Interviewer: The target is a surface-adhesin protein E-like domain-containing protein from Rhodocyclales.

Target sequence: MKTIHLIFPLVLASFAGVSQAESLRGISVVNNGSYALDTDSIVHSNGKTAFTVLTNYTNKMKAPNGAEYMKASNTFLADCKAKTQALTGVTLMDGAGKTVYTYTPTPAEAPMITPEKNSLDDRIMQMACRAK

Starting binder sequence: SARSLIERYARKYERAIRRARKKDPEEARKALRSYERAIRFNRFLSSNPIFSGQYEKILRALERVYRELQ

In silico complex, binder last:
């Protein structure tokens, strides 16, 4: 909850936990996990849209540092007109939500690429681009 | 198209390395190490079931072009 003059603590306090715990829109449950767009993460700026995707895997995964993870928080930057996106941040967490690995890829490592039409990546990006 | 952007991305690395090779062996080695890091990162992403389709295509393009440089 953010107020410029802290005048709405009563009304927005009932949603404070929701704002801090991210507002989620469930996208898909598939064979390997569940995925949600964090709608509170969506920022439209400079002709681009930044957003976060939260993932819960059904099985233990192995991070580049060898740690086991079961959750991910991945950030993206999209050009909604060009329909391209790049991965801009990786946070991997264990089943309890403790961070075990983070990485900020360079643009050379994670380029702006067009997702395949109607893929999960494409649908998530379209939702983020349409959000207000 | 998605394939066209992926191919251009891999060819950017190729061009950078070939230019560096003509100028300075040390810059060519640095550019090659950067390319190898990009391959490793995209391999990690391609092993992730959520990203696998798109990042597998990126990885394959990078590996193909990398082999052409050898």
């Amino acid at each position: 909850m953010k107020t410029i003059h802290l005048i709405f603590p009563l009304v927005l306090a009932s949603f404070a936990g929701v704002s801090q715990a991210e507002s989620l829109r469930g996208i898909s449950v598939v064979n390997n996990g569940s995925y949600a767009l964090d709608t509170d993460s969506i920022v439209h700026s400079n002709g681009k849209t930044a957003f976060t995707v939260l993932t819960n895997y059904t099985n233990k995964m192995k991070a580049p540092n060898g740690a086991e993870y079961m959750k991910a928080s991945n950030t993206f930057l999209a050009d909604c007109k060009a329909k391209t996106q790049a991965l801009t941040g990786v946070t991997l967490m264990d089943g309890a939500g403790k961070t075990v690995y983070t990485y900020t890829p360079t643009p050379a490592e994670a380029p702006m690429i067009t997702p395949e039409k109607n893929s999960l990546d494409d649908r998530i990006m379209q939702m983020a681009c349409r959000a207000k | 198209s998605a394939r066209s952007l992926i191919e251009r991305y891999a060819r950017k690395y190729e061009r950078a390395i070939r230019r560096a090779r003509k100028k300075d062996p040390e810059e060519a080695r640095k550019a090659l190490r950067s390319y190898e890091r990009a391959i490793r990162f995209n391999r990690f992403l391609s092993s992730n079931p959520i990203f696998s389709g798109q990042y597998e295509k990126i990885l394959r393009a990078l590996e193909r072009v990398y082999r052409e440089l050898q």

Designer: Every structure and binding outcome here is a computed prediction, not a measurement.

Interviewer: True or false: swapping the binder's arginine 37 to phenylalanine is predicted to favor binding.

Designer: False; it is predicted to disfavor binding. Arg37, on helix 2, only grazes the target's Glu109, and the variant cannot be placed reliably. So light a contact doesn't explain the loss.

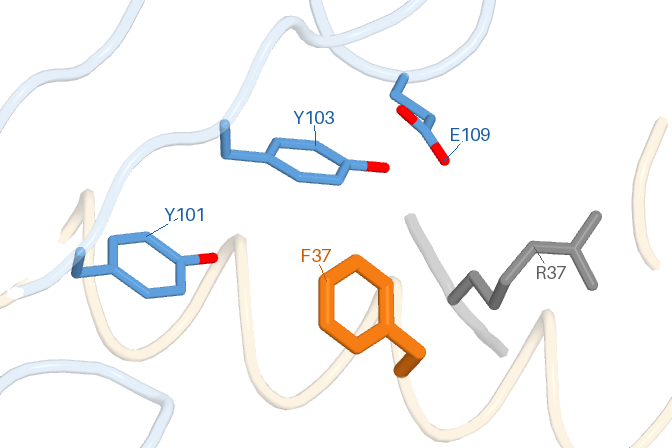
Arginine 37 to phenylalanine near target Tyr101, Tyr103 and Glu109, with the old side chain gray, the new one orange and target residues blue. The close-ups each come from a single predicted structure, whose polar contacts are dashed; a bond that most other predictions lack is treated as absent in the text.

Interviewer: Would asparagine 42 to aspartate, also on helix 2, disrupt binding?

Designer: Yes, severely, the prediction says. Asn42 hydrogen-bonds to the backbone of the target's Glu109, while the variant has no trustworthy docked structure. Aspartate probably fails because it lacks the amide's hydrogen-bond donor and brings negative charge toward a glutamate.

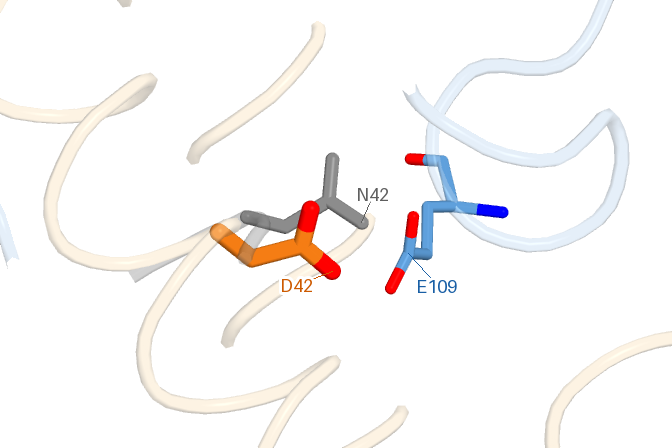
Asparagine 42 to aspartate beside target Glu109.

Interviewer: How does isoleucine 50 to leucine affect the favorability of binding?

Designer: It is predicted to stay about the same. From the loop after helix 2, either side chain rests against the target's Tyr35, Thr55 and Tyr57. That patch seems to accept both greasy shapes. The starting design remains the parent.

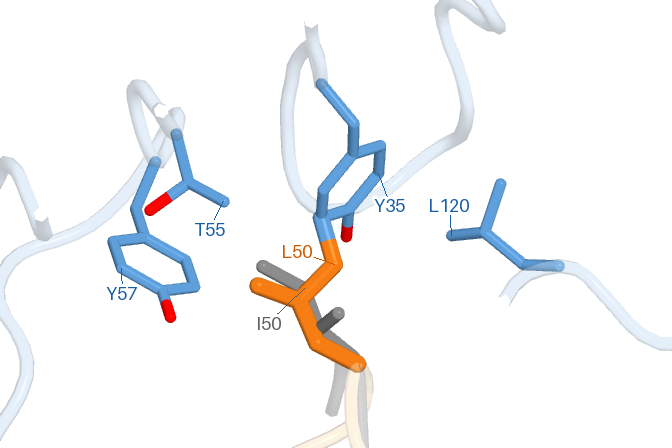
Isoleucine 50 to leucine with target Tyr35, Thr55, Tyr57 and Leu120.

Interviewer: Is the phenylalanine 41 to glutamine variant worse at binding than the parent?

Designer: Yes, far worse, as modelled. Phe41 reaches from helix 2 to the target's Leu87, Tyr103, Pro105 and Glu109. With glutamine, no dependable binding arrangement emerges. A flexible polar side chain presumably cannot replace a ring on this largely nonpolar surface.

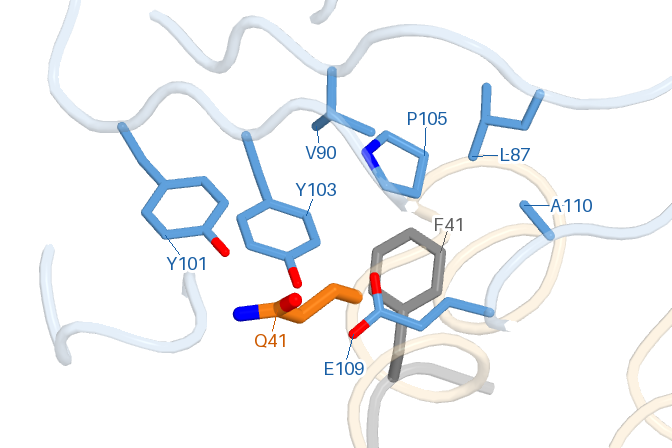
Phenylalanine 41 to glutamine, overlaid on the parent's pose, with target Leu87, Tyr103, Pro105 and Glu109.

Interviewer: Is binding enhanced by leucine 5 to glutamine?

Designer: Yes, greatly, by prediction. Leu5, on helix 1, leans on the target's Ile113. Glutamine keeps that contact and adds hydrogen bonds to the backbone and side chain of target Thr114, which likely drives the gain. Elsewhere, the binder's Arg37 forms a salt bridge with target Glu109, while its Ala2 leaves Thr114 and its Tyr13 loses a hydrogen bond to target Ala108. This variant becomes the parent.

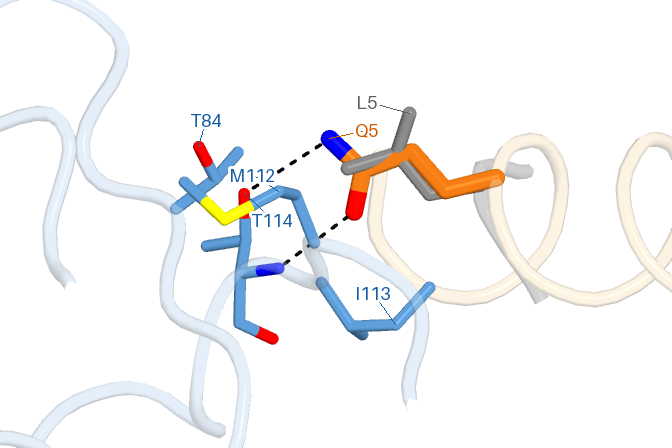
Leucine 5 to glutamine with target Thr84, Met112, Ile113 and Thr114.

Interviewer: I only have budget for variants that improve binding. Does leucine 45 to isoleucine qualify?

Designer: It qualifies; predicted binding goes up. Both residues touch the target's Leu87 from helix 2. The binder's Tyr13 regains its bond to the Ala108 backbone, though its Phe41 loses touch with target Val90. Different branching may seat the binder better, but the contacts leave that uncertain. Ile45 joins Gln5 in the parent.

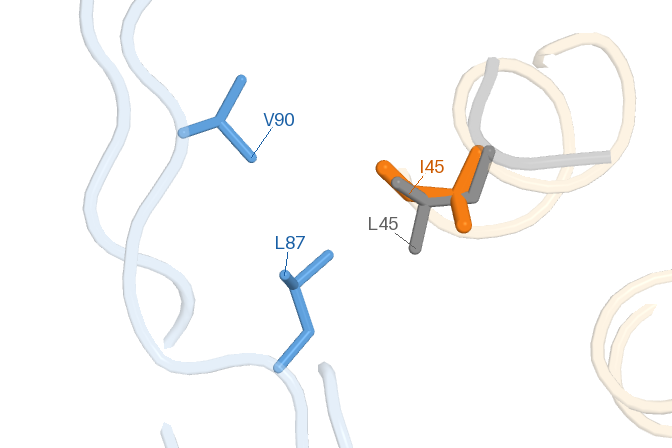
Leucine 45 to isoleucine with target Leu87 and Val90.

Interviewer: True or false: relative to this parent, alanine 38 to tyrosine would favor binding.

Designer: False; it is expected to disfavor binding strongly. Ala38, on helix 2, sits against the target's Glu109, and the tyrosine variant yields no credible complex. There is probably too little room for a ring.

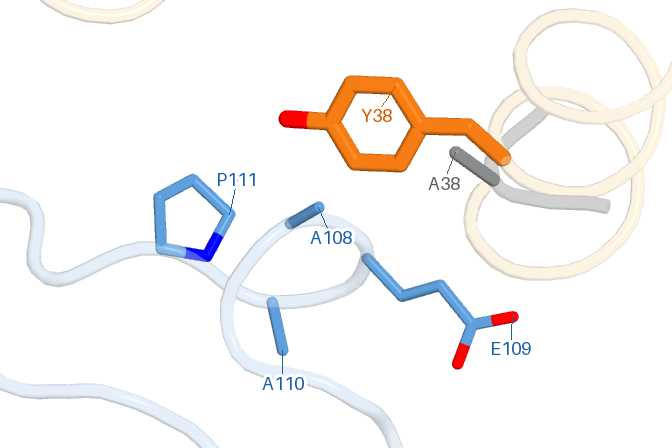
Alanine 38 to tyrosine with target Ala108, Glu109, Ala110 and Pro111.

Interviewer: Would phenylalanine 41 to asparagine disrupt binding?

Designer: Yes, predicted binding drops sharply. Phe41 covers the target's Leu87, Tyr103, Pro105 and Glu109, whereas the variant's placement is unresolved. Like glutamine, asparagine probably offers too little nonpolar surface.

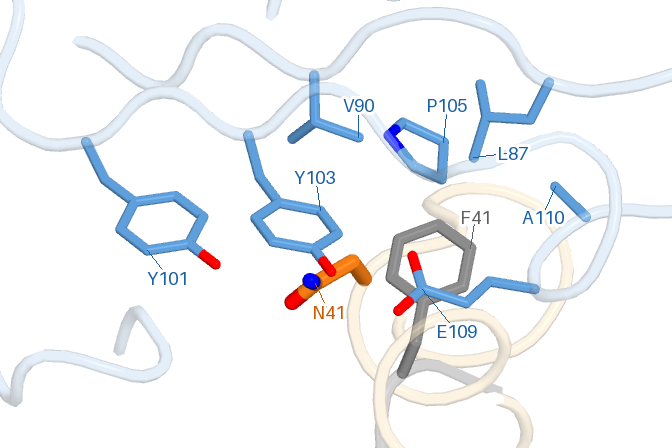
Phenylalanine 41 to asparagine, overlaid on the parent's pose, with target Leu87, Tyr103, Pro105 and Glu109.

Interviewer: What does tyrosine 13 to histidine do to the favorability of binding?

Designer: It goes up in the prediction. On helix 1, both rings touch the target's Ala108 and hydrogen-bond to its backbone. The smaller ring may fit that loop more comfortably, though unchanged contacts cannot show why. His13 is carried forward with Gln5 and Ile45.

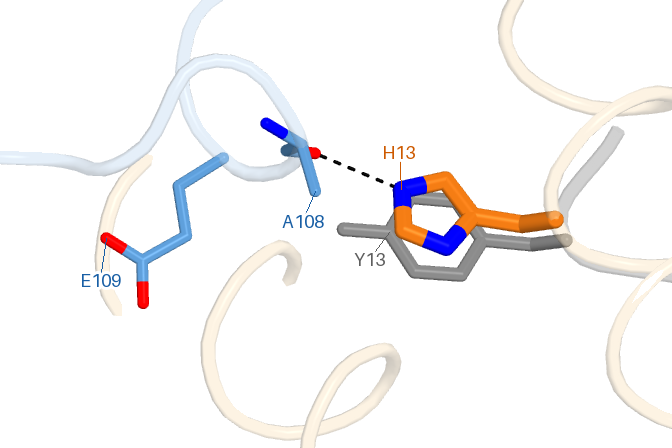
Tyrosine 13 to histidine with target Ala108 and Glu109.

Interviewer: Is the alanine 38 to histidine variant a worse binder than the parent?

Designer: Yes, it is computed to be much worse. Histidine touches the target's Ala108 as well as Glu109, but the binder's His13 loses its hold on Ala108, and its Arg37 loses the salt bridge. The extra bulk appears to displace useful neighbors.

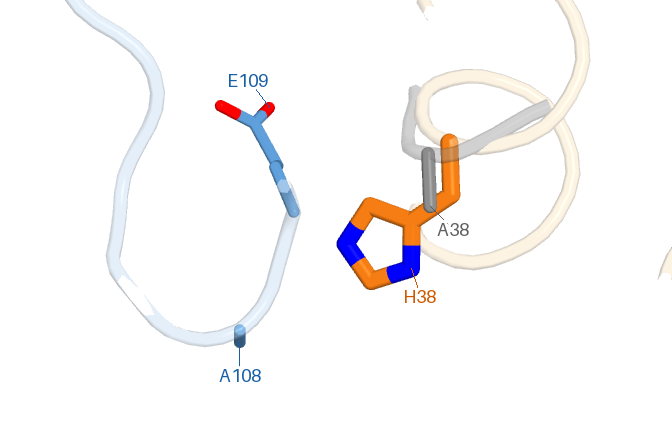
Alanine 38 to histidine with target Ala108 and Glu109.

Interviewer: Does arginine 37 to tyrosine enhance binding?

Designer: No, predicted binding is essentially unaltered. The salt bridge to the target's Glu109 gives way to ring packing against the same residue, and the binder's Pro49 picks up target Met61. The charge pair therefore looks replaceable. Phenylalanine fared worse here, but in a different parent, so the hydroxyl cannot take the credit. Arg37 stays.

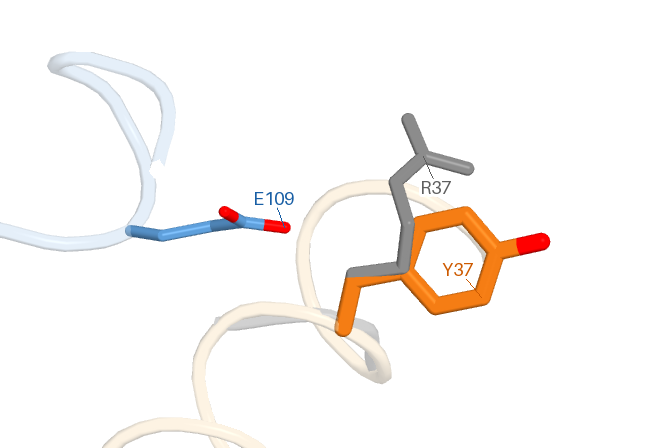
Arginine 37 to tyrosine beside target Glu109.

Interviewer: Does phenylalanine 41 to tyrosine earn a place in my budget?

Designer: It doesn't; modelled binding goes down. In this parent, Phe41 contacts the target's Leu87, Val90, Tyr103, Pro105 and Glu109. Tyrosine keeps the last three and adds Ala110, but loses Leu87 and Val90. Its hydroxyl probably suits those greasy residues poorly, although retaining a ring costs less than either amide did.

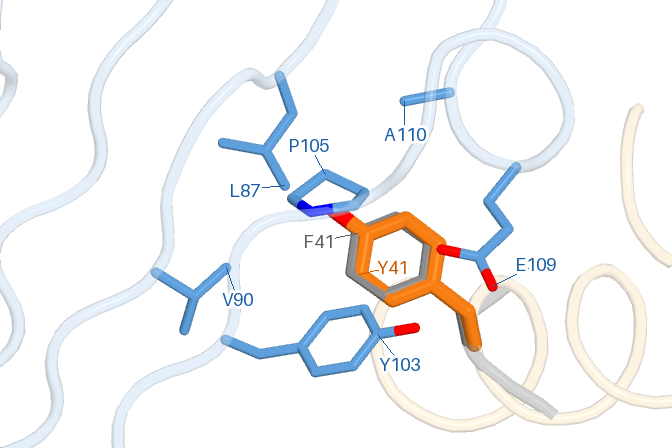
Phenylalanine 41 to tyrosine with target Leu87, Val90, Tyr103, Pro105, Glu109 and Ala110.

Interviewer: True or false: alanine 38 to glutamate would favor binding.

Designer: False; a large loss is predicted. Glutamate still touches the target's Glu109, but now like charges sit close together. The binder's His13 again loses Ala108 and its Arg37 loses the salt bridge, while its Phe51 gains target Asn74. Repulsion may contribute, but tyrosine and histidine also fare badly, so size is the likelier shared problem.

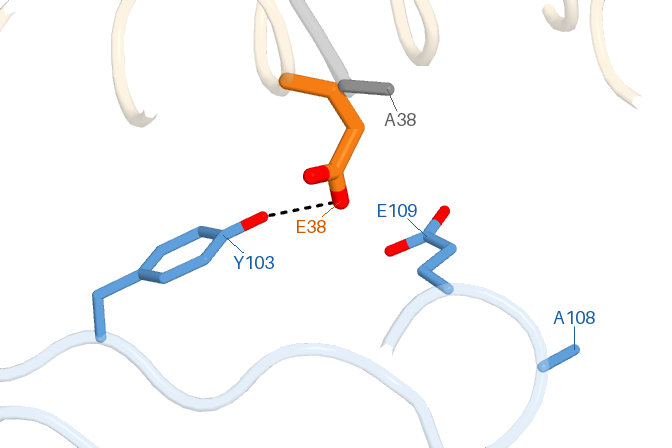
Alanine 38 to glutamate with target Tyr103, Ala108 and Glu109.

Interviewer: Would isoleucine 45 to tyrosine disrupt binding?

Designer: No, it looks undisturbed in the model. Tyrosine keeps the target's Leu87, reaches Val90 and hydrogen-bonds to Asn74. The binder's Phe41 also gains target Ala110, and its Phe44 gains target Ala63 and Tyr69. There seems to be room here, yet the added contacts bring no clear predicted benefit, so Ile45 stays.

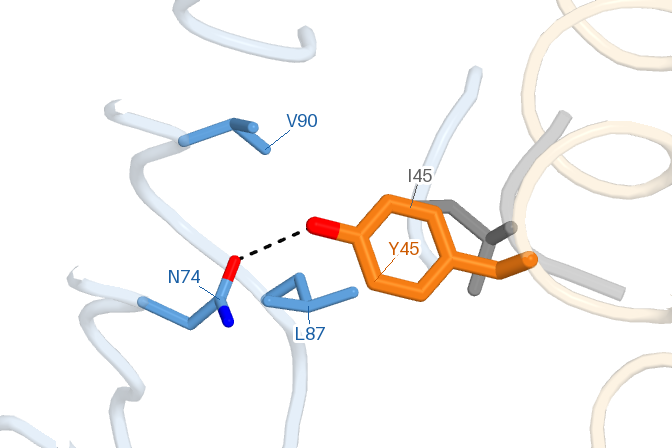
Isoleucine 45 to tyrosine with target Asn74, Leu87 and Val90.

Interviewer: How is the favorability of binding affected by phenylalanine 44 to tyrosine?

Designer: It is predicted to go down. Phe44, on helix 2, lies against the target's Pro64. Tyrosine keeps that and adds Leu92, while the binder's Phe41 gains target Ala110. These gains don't explain the decline; perhaps the hydroxyl sheds water without finding a partner.

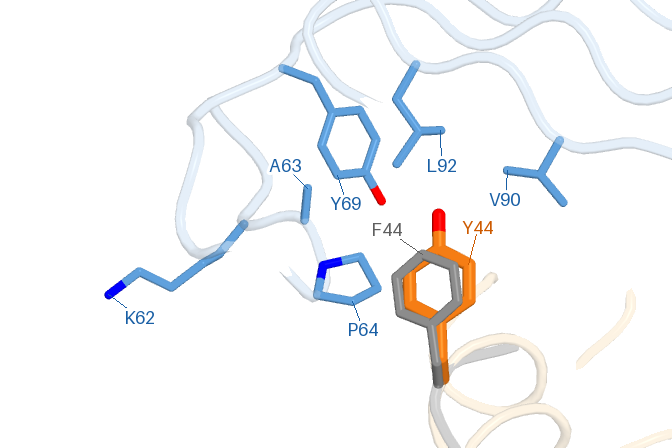
Phenylalanine 44 to tyrosine with target Ala63, Pro64, Tyr69, Val90 and Leu92.

Interviewer: Is the tyrosine 9 to arginine variant worse at binding than the parent?

Designer: Yes, far worse, according to the prediction. Tyr9, on helix 1, hydrogen-bonds to the backbone of the target's Ala108 and Glu109 and nestles against Ala108 and Pro111. Arginine keeps only Pro111 and bonds to the Pro107 backbone instead. The binder's Ile58 gains Pro111, but its Gln5 and His13 lose their hydrogen bonds to the target. Tyr9 seems to position helix 1 for its neighbors.

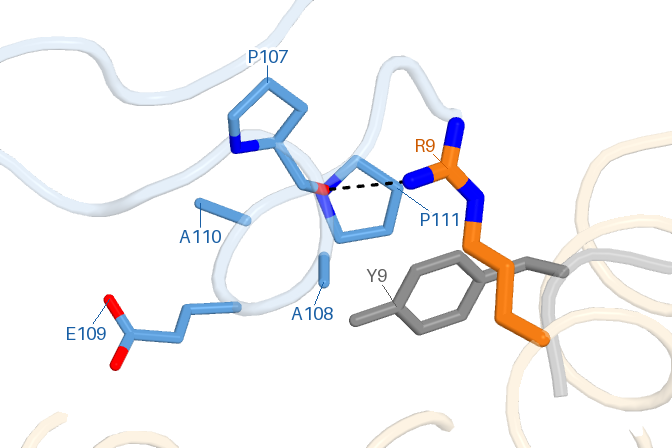
Tyrosine 9 to arginine with target Pro107, Ala108, Glu109, Ala110 and Pro111.

Interviewer: Which design comes out best overall?

Designer: The one combining leucine 5 to glutamine, leucine 45 to isoleucine and tyrosine 13 to histidine. It is predicted to bind far better than the start, with a confidently modelled interface.

Final binder sequence: SARSQIERYARKHERAIRRARKKDPEEARKALRSYERAIRFNRFISSNPIFSGQYEKILRALERVYRELQ

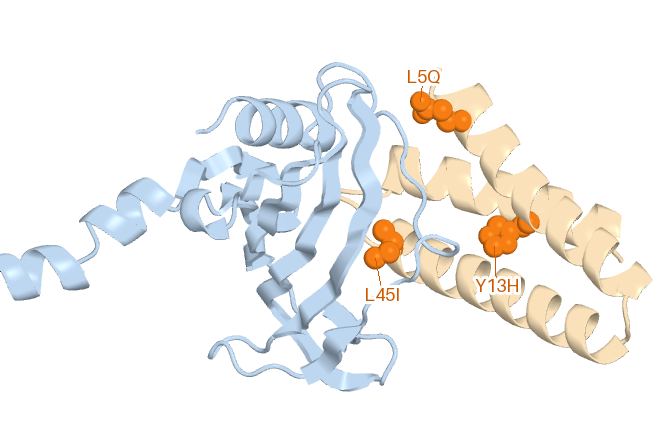
The whole final complex, with the target pale blue, the binder pale orange and side chains that differ from the start as orange spheres.

Interviewer: What does this target want from a binder?

Designer: The predictions favor hydrogen bonds along the target's loop from Ala108 to Thr114, supplied by the binder's Gln5, Tyr9, His13 and Asn42. Beside these, they favor unmodified phenyl rings: binder Phe41 on the patch around target Leu87, Val90 and Tyr103, and binder Phe44 against target Pro64. Binder position 38 should stay as small as alanine.

Other binder positions allow some choice. Position 45 prefers isoleucine to leucine and tolerates tyrosine, position 50 accepts isoleucine or leucine, and position 37 takes arginine or tyrosine. The predictions argue against bulk at 38, acidic residues at 38 or 42 near target Glu109, polar replacements at 41 or 44, phenylalanine at 37 and arginine at 9.